# Reshaping a minibinder for an acyltransferase from Verrucomicrobiota

Our target is an acyltransferase from Verrucomicrobiota; the sequence shown may be a single domain of it.

Target sequence: MGDNCFINDGVNICCSTEIKIGRDTKIADWVVLYDTDFHEIEPSREVHKERIVIGRNVWIGARAIILPGADIGDHSVIAAGAVVRGHIPPQSVAAGIPAKVIKSFTCDPDWVRK

And here is the 74-residue minibinder we start from, the first template.

Starting binder: ELVEPFTVKDKDGNPVDFSITLDDDGDLTFRRETKSSSDDAQFNQSVQGASFNPKKKKPALEQLKGLAKSAEVQ

Here is the predicted structure of the unmutated complex.
Amino acid sequence: MGDNCFINDGVNICCSTEIKIGRDTKIADWVVLYDTDFHEIEPSREVHKERIVIGRNVWIGARAIILPGADIGDHSVIAAGAVVRGHIPPQSVAAGIPAKVIKSFTCDPDWVRK
Amino acid sequence: ELVEPFTVKDKDGNPVDFSITLDDDGDLTFRRETKSSSDDAQFNQSVQGASFNPKKKKPALEQLKGLAKSAEVQ
């Protein structure tokens, strides 16, 4: 059976509005995807909710935390344990808490990670 | 395109409609369909190793149904 998207064991998806995962993306074990903060941060402010968009052919490493508004460009890698809340450009490796780009690369637009 | 609709209840017992969609290009979308201002309307899903190939419609639909069946409100 061929795989276009793969979501491994223990991945937790909490959707309050929208989570999109592009084709050929691989999400490793125990990743969490939350498009809501669940609770207000400041008194009398609405709970922050913002859709998550993950591009095609992305690799999200184990135990990464993908938070409201995360926008991960095509072909990128999110290192294990990283926390992503903002935009990660395509063809990039991002790591850390909060995630930051540590490397960029080029690839064929039709490349699919093995 | 495969669409698996499902409904969960919010904290007040009101139904909230969601869907999981796998389109012909292979994009997977989890979306709330009910337009509501309630912050309690979400679902939580713990995945058991799944792949989603739109060219294998019966296995893909089984995966979508499995996700929908295990969904619950937090």
């Amino acid at each position: 059976m061929g795989d276009n998207c793969f979501i491994n064991d223990g991945v937790n998806i909490c959707c309050s509005t929208e989570i999109k995962i592009g084709r050929d993306t691989k999400i490793a074990d125990w990743v969490v995807l939350y498009d809501t903060d669940f609770h207000e941060i400041e008194p009398s402010r609405e709970v922050h909710k913002e859709r998550i968009v993950i591009g095609r052919n992305v690799w999200i490493g184990a135990r990464a935390i993908i938070l409201p508004g995360a926008d991960i460009g095509d072909h990128s890698v999110i290192a294990a344990g990283a926390v992503v809340r903002g935009h990660i450009p395509p063809q990039s490796v991002a790591a850390g808490i909060p995630a930051k780009v540590i490397k960029s690369f080029t690839c064929d637009p039709d490349w699919v990670r093995k | 395109e495969l669409v698996e609709p499902f409904t969960v209840k919010d904290k007040d017992g009101n139904p909230v409609d969601f869907s999981i969609t796998l389109d012909d290009d292979g994009d997977l979308t989890f979306r709330r369909e009910t337009k509501s201002s309630s912050d309690d309307a979400q679902f939580n899903q713990s995945v058991q190793g799944a792949s989603f190939n739109p060219k294998k419609k019966k296995p893909a639909l089984e995966q979508l149904k499995g996700l929908a069946k295990s969904a619950e409100v937090q």

Every structure and every outcome in this talk is computed; nothing here has been measured at the bench.

## F30R and G49W

The first round carries two swaps, F30R and G49W, and the double variant shows much reduced predicted binding to the target. The template stays as it is.

In the template, the binder's F30 sits on a strand and packs against the target's I13, C15 and I19. Arginine keeps the backbone pairing with I19 but touches only I13 with its side chain. A likely reason for the drop is that a charged group suits this greasy patch poorly. G49W adds a second change: the loop glycine's backbone hydrogen bond to target D9 disappears, and tryptophan leans on I7 instead. We can't divide the loss between the two.

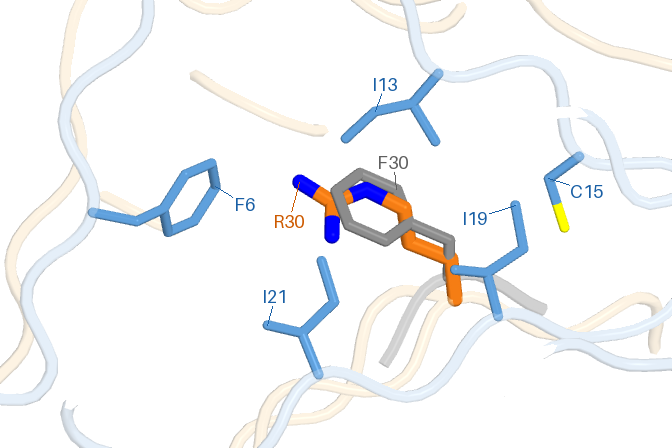
Close-up of F30R with target residues F6, I13, C15, I19 and I21; the old side chain is gray, the new one orange and the target's residues blue. Only one of the repeated predictions is pictured each time, with dashes for its possible hydrogen bonds; a bond that most other predictions lack is treated as absent in the text.

## F43M and Q45I

Next, F43M and Q45I, neighbors on the binder's fourth strand. Predicted binding to the target after the pair: improved, tentatively, but by a plain step. Both swaps go into the template.

The direct contacts hardly change. M43 still pairs with the backbone of target C15 and packs on it, as F43 did, and I45 keeps the backbone pairing with I13. Nearby, the binder's D40 gains a salt bridge with K49, and S46 gains a hydrogen bond to N12. One plausible inference is that nonpolar side chains suit this strand, but the contacts don't say which swap matters more.

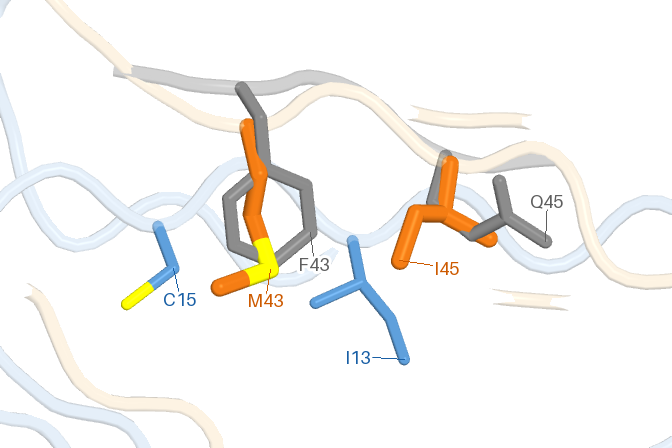
Close-up of F43M and Q45I with target residues I13 and C15.

## Q42E and F52L

This round pairs Q42E in a loop with F52L on the fifth strand. The computed ranking places the double variant plainly below the template, which stands.

E42 keeps the packing on target C14 and S16 and adds F38, so its contact list gives no reason for a loss. At position 52, phenylalanine packs on C5 and I7 and pairs with the backbone of C5. Leucine packs only on I7, and its backbone pairing moves there too. The smaller side chain probably covers less of the target, though Q42E may share the blame.

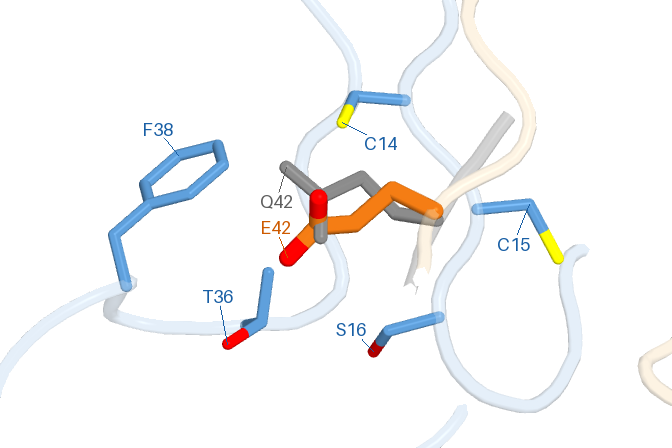
Close-up of Q42E with target residues C14, C15, S16, T36 and F38.

## V47T and N53T

V47T and N53T are worth a look, because together they plainly impair predicted binding to the target. Neither is carried forward.

The binder's V47 packs on target I7 and pairs with the backbones of G10 and V11. Threonine is close in size but polar. Its side chain picks up hydrogen bonds to the backbones of N8, G10 and V11, yet the packing on I7 goes. Losing that nonpolar contact may cost more than the new hydrogen bonds return. N53T, in a loop, trades faint touches on G2, D3 and N4 for packing on F6, and its share remains unknown.

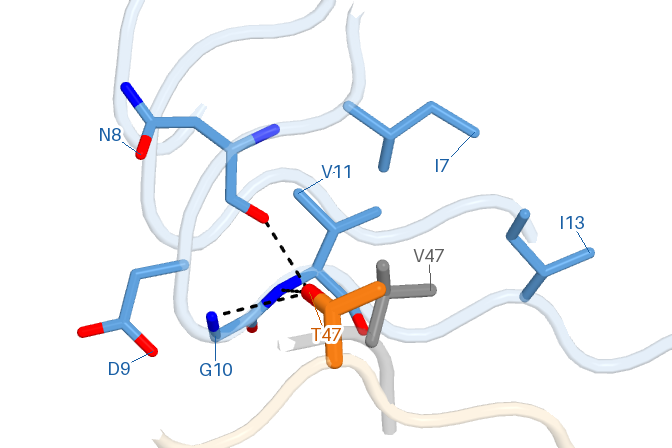
Close-up of V47T with target residues I7, N8, D9, G10, V11 and I13.

## R32F, A41E and Q48L

Three swaps now: R32F, A41E and Q48L. Expected effect on affinity: strongly detrimental. The template is unchanged.

R32 lies along the target's S16 and T17, and its backbone pairs with T17. Phenylalanine keeps that pairing but packs on C15 and S16, giving up the side-chain contact with T17. A polar, flexible arginine may simply suit this serine and threonine better than an aromatic ring does. The loop residues E41 and L48 make only light contacts, E41 with S16 and K49, L48 with D9, G10 and W30. Elsewhere, D40 loses its salt bridge with K49, so R32F isn't the only suspect.

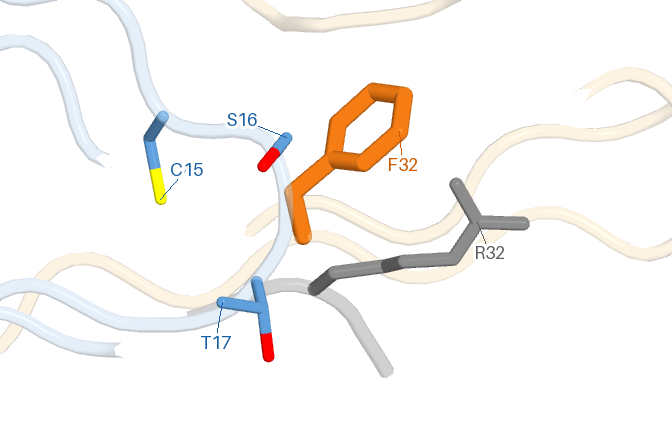
Close-up of R32F with target residues C15, S16 and T17.

## L28K and V47F

L28K and V47F come together, and this variant shows much reduced predicted binding to the target. We keep the template.

The binder's L28 packs on target I21 and pairs with its backbone; lysine keeps only the pairing. V47F goes the other way and gains contact, with F47 packing on I7, V11 and I13. But the neighboring strand suffers: A50 loses its backbone pairing with I7, and F52 loses its pairing with C5. Perhaps the larger ring is too bulky for this spot, though lysine's charge beside I21 could also contribute.

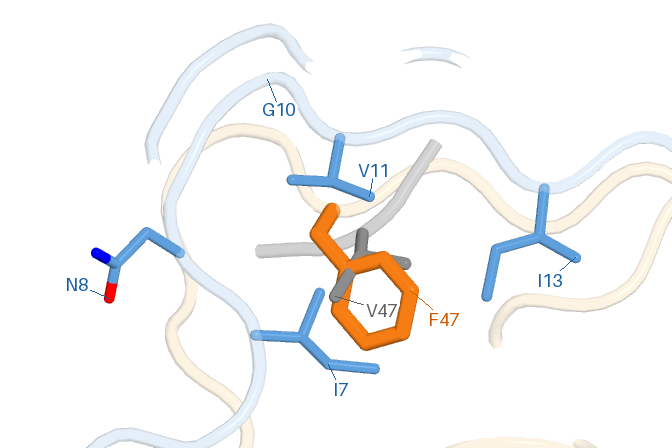
Close-up of V47F with target residues I7, N8, G10, V11 and I13.

## L28K, F30L and F52L

L28K returns, this time with F30L and F52L. Predicted binding to the target after the three swaps: reduced, tentatively, and by a large margin. None of them stays.

The whole binder shifts on the target. K28 now finds a salt bridge with D3 and packs on D3 and C5, which looks attractive on its own. L30, however, packs only on C15, where F30 also reached I13 and I19, and L52 has no steady contact at all. The smaller leucines probably fill the nonpolar surface less well than the phenylalanines, but with three swaps and a moved binder we can't assign shares.

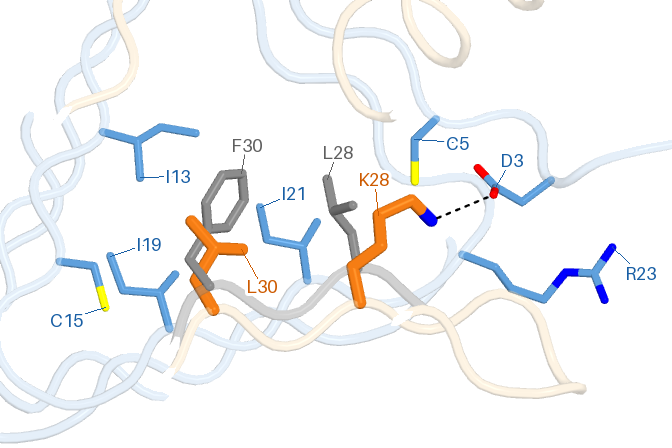
Close-up of F30L and L28K with target residues D3, C5, I13, C15, I19, I21 and R23.

## R31L, G49P and P54S

In this round we have R31L, G49P and P54S. The computed ranking places the triple variant plainly below the template, so the template holds.

R31 forms a salt bridge with the target's E18. Leucine still packs on E18 but can't replace the charge pairing, which is one likely source of the loss. At position 49, proline gives up glycine's backbone hydrogen bond to D9 and packs on W30. Residue 54 has no steady contact before or after. The binder also shifts again, so these local changes don't tell the full story.

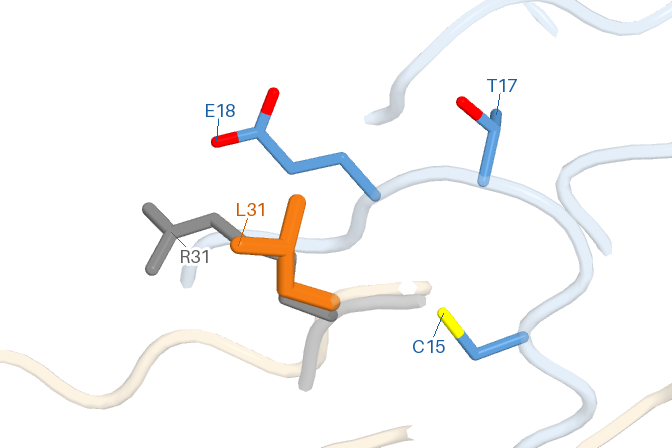
Close-up of R31L with target residues C15, T17 and E18.

## N44R, N53S and S70Q

N44R, N53S and S70Q are worth a look, because the trio plainly improves predicted binding to the target. All three enter the template, joining M43 and I45.

The contacts offer only a partial explanation. R44 packs on target C14, just as N44 did. S53 gains a hydrogen bond to N4, where asparagine only brushed the target. Q70, on the helix, touches nothing, and neither did S70. There are losses as well: D40's salt bridge with K49 goes, and F52 no longer packs on C5. The new bond to N4 may help, but no round separates these three swaps.

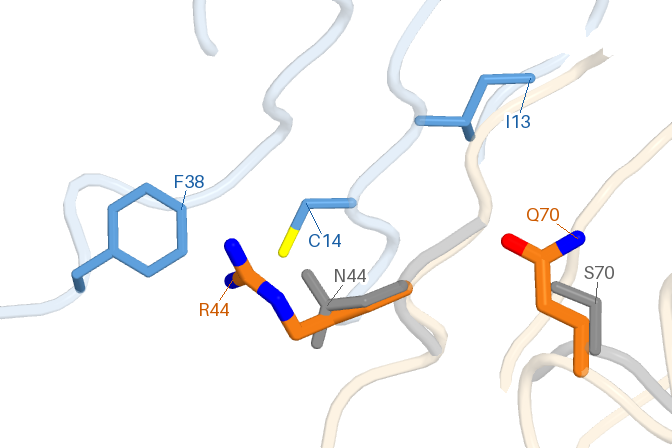
Close-up of N44R and S70Q with target residues I13, C14 and F38.

## G49P and K55N

G49P is back, now beside K55N. Expected effect on affinity: strongly detrimental. The template stays.

K55 packs on the target's D3 and forms a salt bridge with it. Asparagine is neutral and shorter, and it makes no steady contact. P49 again swaps the backbone hydrogen bond to D9 for packing on W30. The binder shifts, and both A50 and F52 lose their backbone pairings with the target. Losing the charge pairing at D3 is a reasonable part of the explanation, with G49P as an inseparable partner.

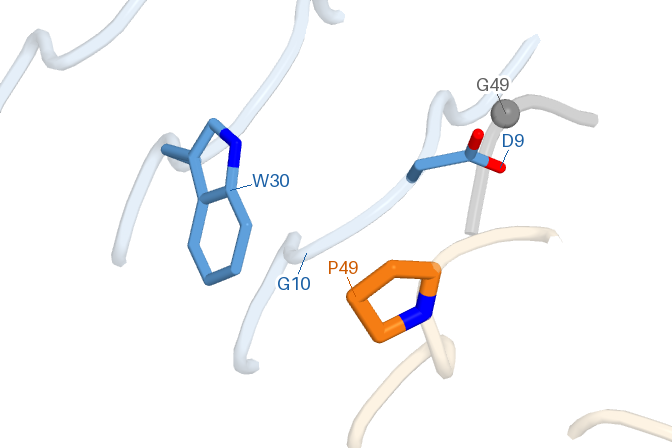
Close-up of G49P with target residues D9, G10 and W30, the old binder laid onto the new pose.

## D27P and A50R

D27P and A50R, both on strands, form the next variant, which shows much reduced predicted binding to the target. Neither swap is kept.

The binder's D27 packs on target K20, and its side chain hydrogen-bonds to the backbone of R23. Proline packs on I21 instead and loses both contacts. Proline is also generally a poor fit within a strand, which may matter here. R50 keeps the backbone pairing with I7, but it puts a large charged side chain where a small alanine sat. Either swap could be responsible.

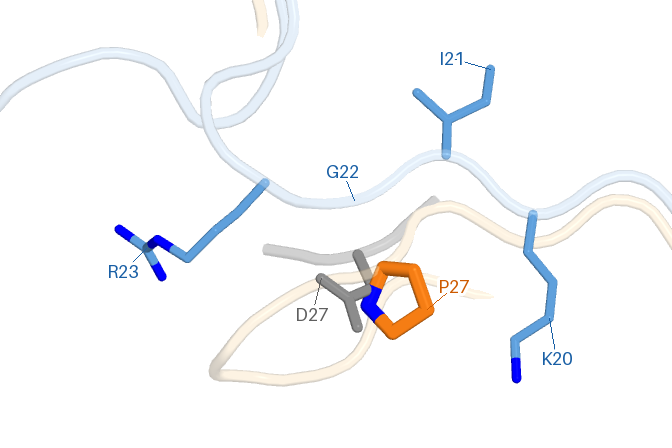
Close-up of D27P with target residues K20, I21, G22 and R23.

## F18R, R31M and R32F

Three swaps again: F18R, R31M and R32F. Predicted binding to the target afterwards: reduced, tentatively, and by a large margin. The template carries on.

R18 gains a side-chain hydrogen bond to the backbone of target C15, where F18 barely made contact. R31M drops the salt bridge with E18, leaving only faint touches. F32 packs on S16 alone, without the T17 packing or backbone pairing. The simplest inference is that removing two positive charges from the binder's third strand hurts beside the acidic E18, though F18R isn't cleared.

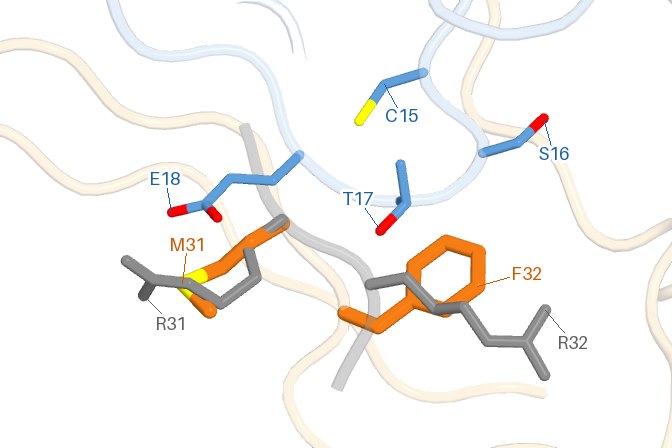
Close-up of R32F and R31M with target residues C15, S16, T17 and E18.

## G49Y and F52M

Now G49Y with F52M. The computed ranking places this pair far below the template, and the template doesn't move.

Y49 packs on the target's D9, but glycine's backbone hydrogen bond to that residue is gone. M52 fares no better: it has no steady contact, whereas F52 packs on I7 and pairs with C5. Losing the aromatic anchor at 52 probably hurts, but the loop swap may too.

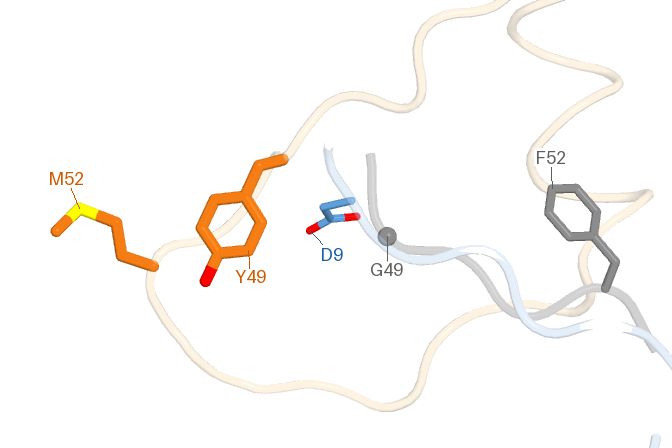
Close-up of G49Y and F52M with target residue D9, the old binder laid onto the new pose.

## G49W and P54F

G49W, seen earlier with F30R, returns with P54F. The pair is worth a look, because it plainly impairs predicted binding to the target. Both swaps are dropped.

This one is puzzling. W49 packs on target F6, N8 and D9, keeps the backbone hydrogen bond to D9 and adds another hydrogen bond there. Against that, F54 loses P54's packing on D3, and F52 stops packing on I7. The local gains at 49 don't explain the result; a large ring may disturb this tight loop in ways the contacts don't show.

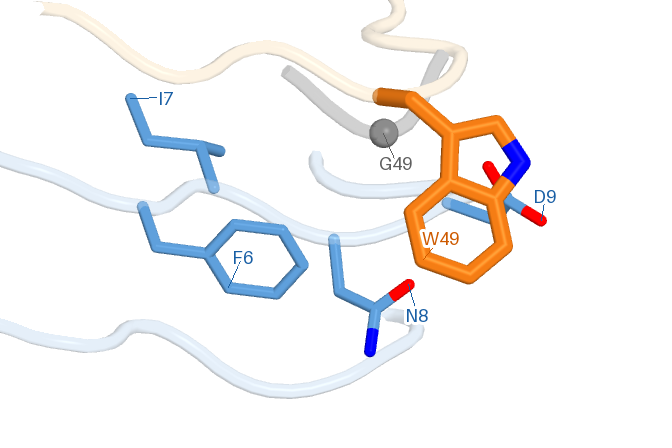
Close-up of G49W with target residues F6, I7, N8 and D9.

## D27R and I45L

D27R and I45L come next. Expected effect on affinity: none, or close to it. With nothing gained, the template remains.

R27 still packs on target K20 but sits near its like charge, and D27's hydrogen bond to the backbone of R23 is lost. L45 keeps the backbone pairing with I13, as a similarly sized nonpolar residue might. So losing the D27 bond doesn't have to be costly, at least in this company. A small loss at one site could still be hidden by a small gain at the other.

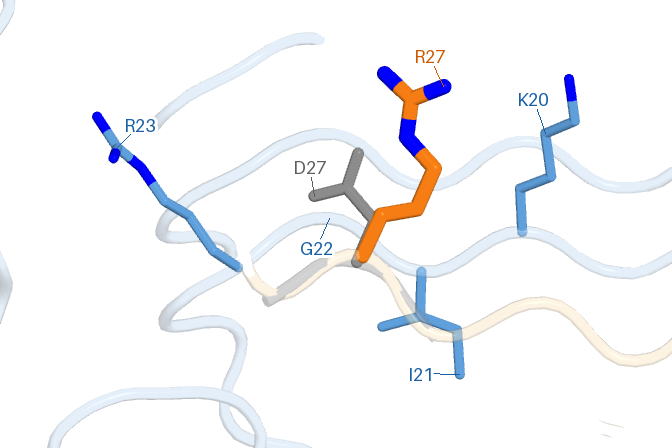
Close-up of D27R with target residues K20, I21, G22 and R23.

## F18Y and L28M

The two swaps here are mild on paper, F18Y and L28M, yet this variant shows much reduced predicted binding to the target. The template stands.

Y18 packs on target C15, more firmly than F18 did. M28 keeps L28's backbone pairing with I21. Meanwhile, D27 picks up a salt bridge with R56, while F52 loses its packing on I7 and D39 loses a backbone hydrogen bond to K49. Those losses may contribute, but the direct contacts don't account for so large a drop.

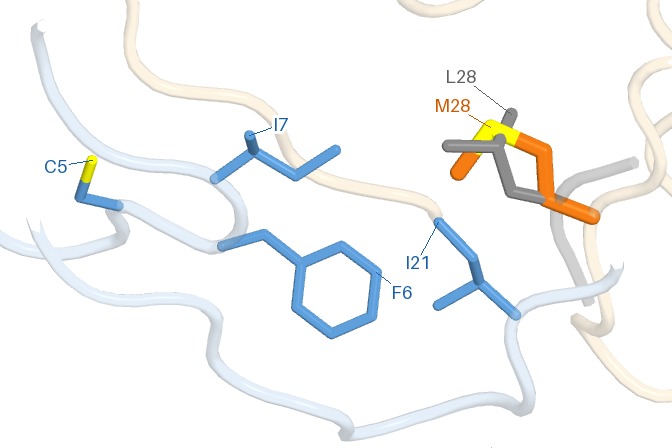
Close-up of L28M with target residues C5, F6, I7 and I21.

## A50V, S51N and F52Y

Three neighbors on the fifth strand change at once: A50V, S51N and F52Y. Predicted binding to the target: reduced, tentatively, and by a large margin. The template keeps its original residues here.

V50 holds the backbone pairing with I7, and N51 touches the target as lightly as S51 did. The visible change is at 52, where tyrosine loses both the pairing with C5 and the packing on I7, and only brushes N4. Its added polar hydroxyl may suit that nonpolar site poorly, but the other two swaps can't be ruled out.

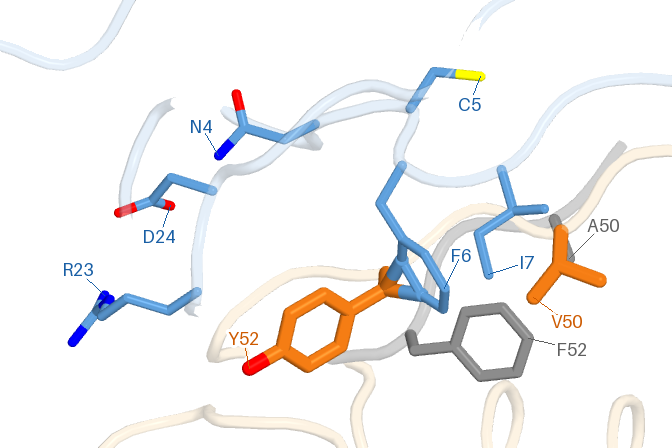
Close-up of F52Y and A50V with target residues N4, C5, F6, I7, R23 and D24.

## L28I, R44H and F52L

This round combines L28I, R44H and F52L. The computed ranking places the triple variant far below the template, and none of the swaps is adopted.

I28 keeps the backbone pairing with target I21. H44 exchanges R44's packing on C14 for a hydrogen bond to N12. L52 barely touches C5, losing both the backbone pairing and the packing on I7. As with the other replacements at 52, a weaker nonpolar contact is a fair inference, without clearing the two companions.

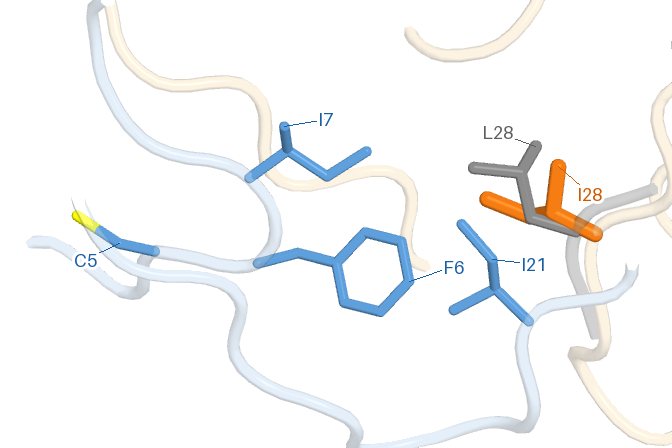
Close-up of L28I with target residues C5, F6, I7 and I21.

## The final template

The overall best is the template that has stood since N44R, N53S and S70Q joined F43M and Q45I. It is predicted to bind far better than the starting design.

Final binder: ELVEPFTVKDKDGNPVDFSITLDDDGDLTFRRETKSSSDDAQMRISVQGASFSPKKKKPALEQLKGLAKQAEVQ

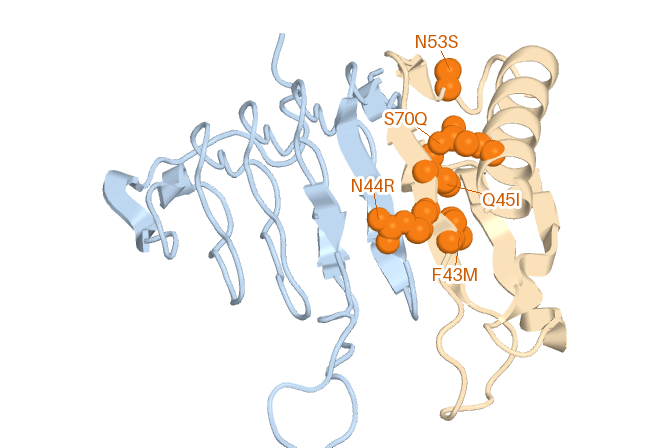
The whole final complex, target pale blue and binder pale orange, with the side chains that differ from the start as orange spheres.

## What this target wants from a binder

The predictions favor a binder that lays strands along the target's edge and keeps their backbone pairings, with the right side chains in between. At the nonpolar patches, they favor phenylalanine at 30, against I13, C15 and I19, and at 52, against I7. Every replacement tried at either position came out lower, always with company. Leucine at 28 and valine at 47 follow the same pattern: polar, charged and bulkier substitutes all sat in losing variants, and so did close relatives of leucine at 28.

Charge matters around the rim. The predictions favor arginine at 31 facing E18, arginine at 32 along S16 and T17, and lysine at 55 facing D3. At 49, they favor glycine: tryptophan, tyrosine and proline all appeared in weaker variants, even when tryptophan gained contacts.

The fourth strand looks more adaptable. Methionine at 43 and isoleucine at 45 arrive together in a gain, and leucine at 45 appears tolerable. Arginine at 44 and serine at 53 belong to another gain, shared with a helix swap that touches nothing. Position 27 accepts arginine in a neutral pair, while proline there sits in a heavy loss.

So the advice, as far as these predictions reach, is to protect the aromatic anchors, the small loop glycine and the charge pairs, and to look for improvement on the fourth strand. Be wary of counting contacts alone: several variants gain them and still rank lower.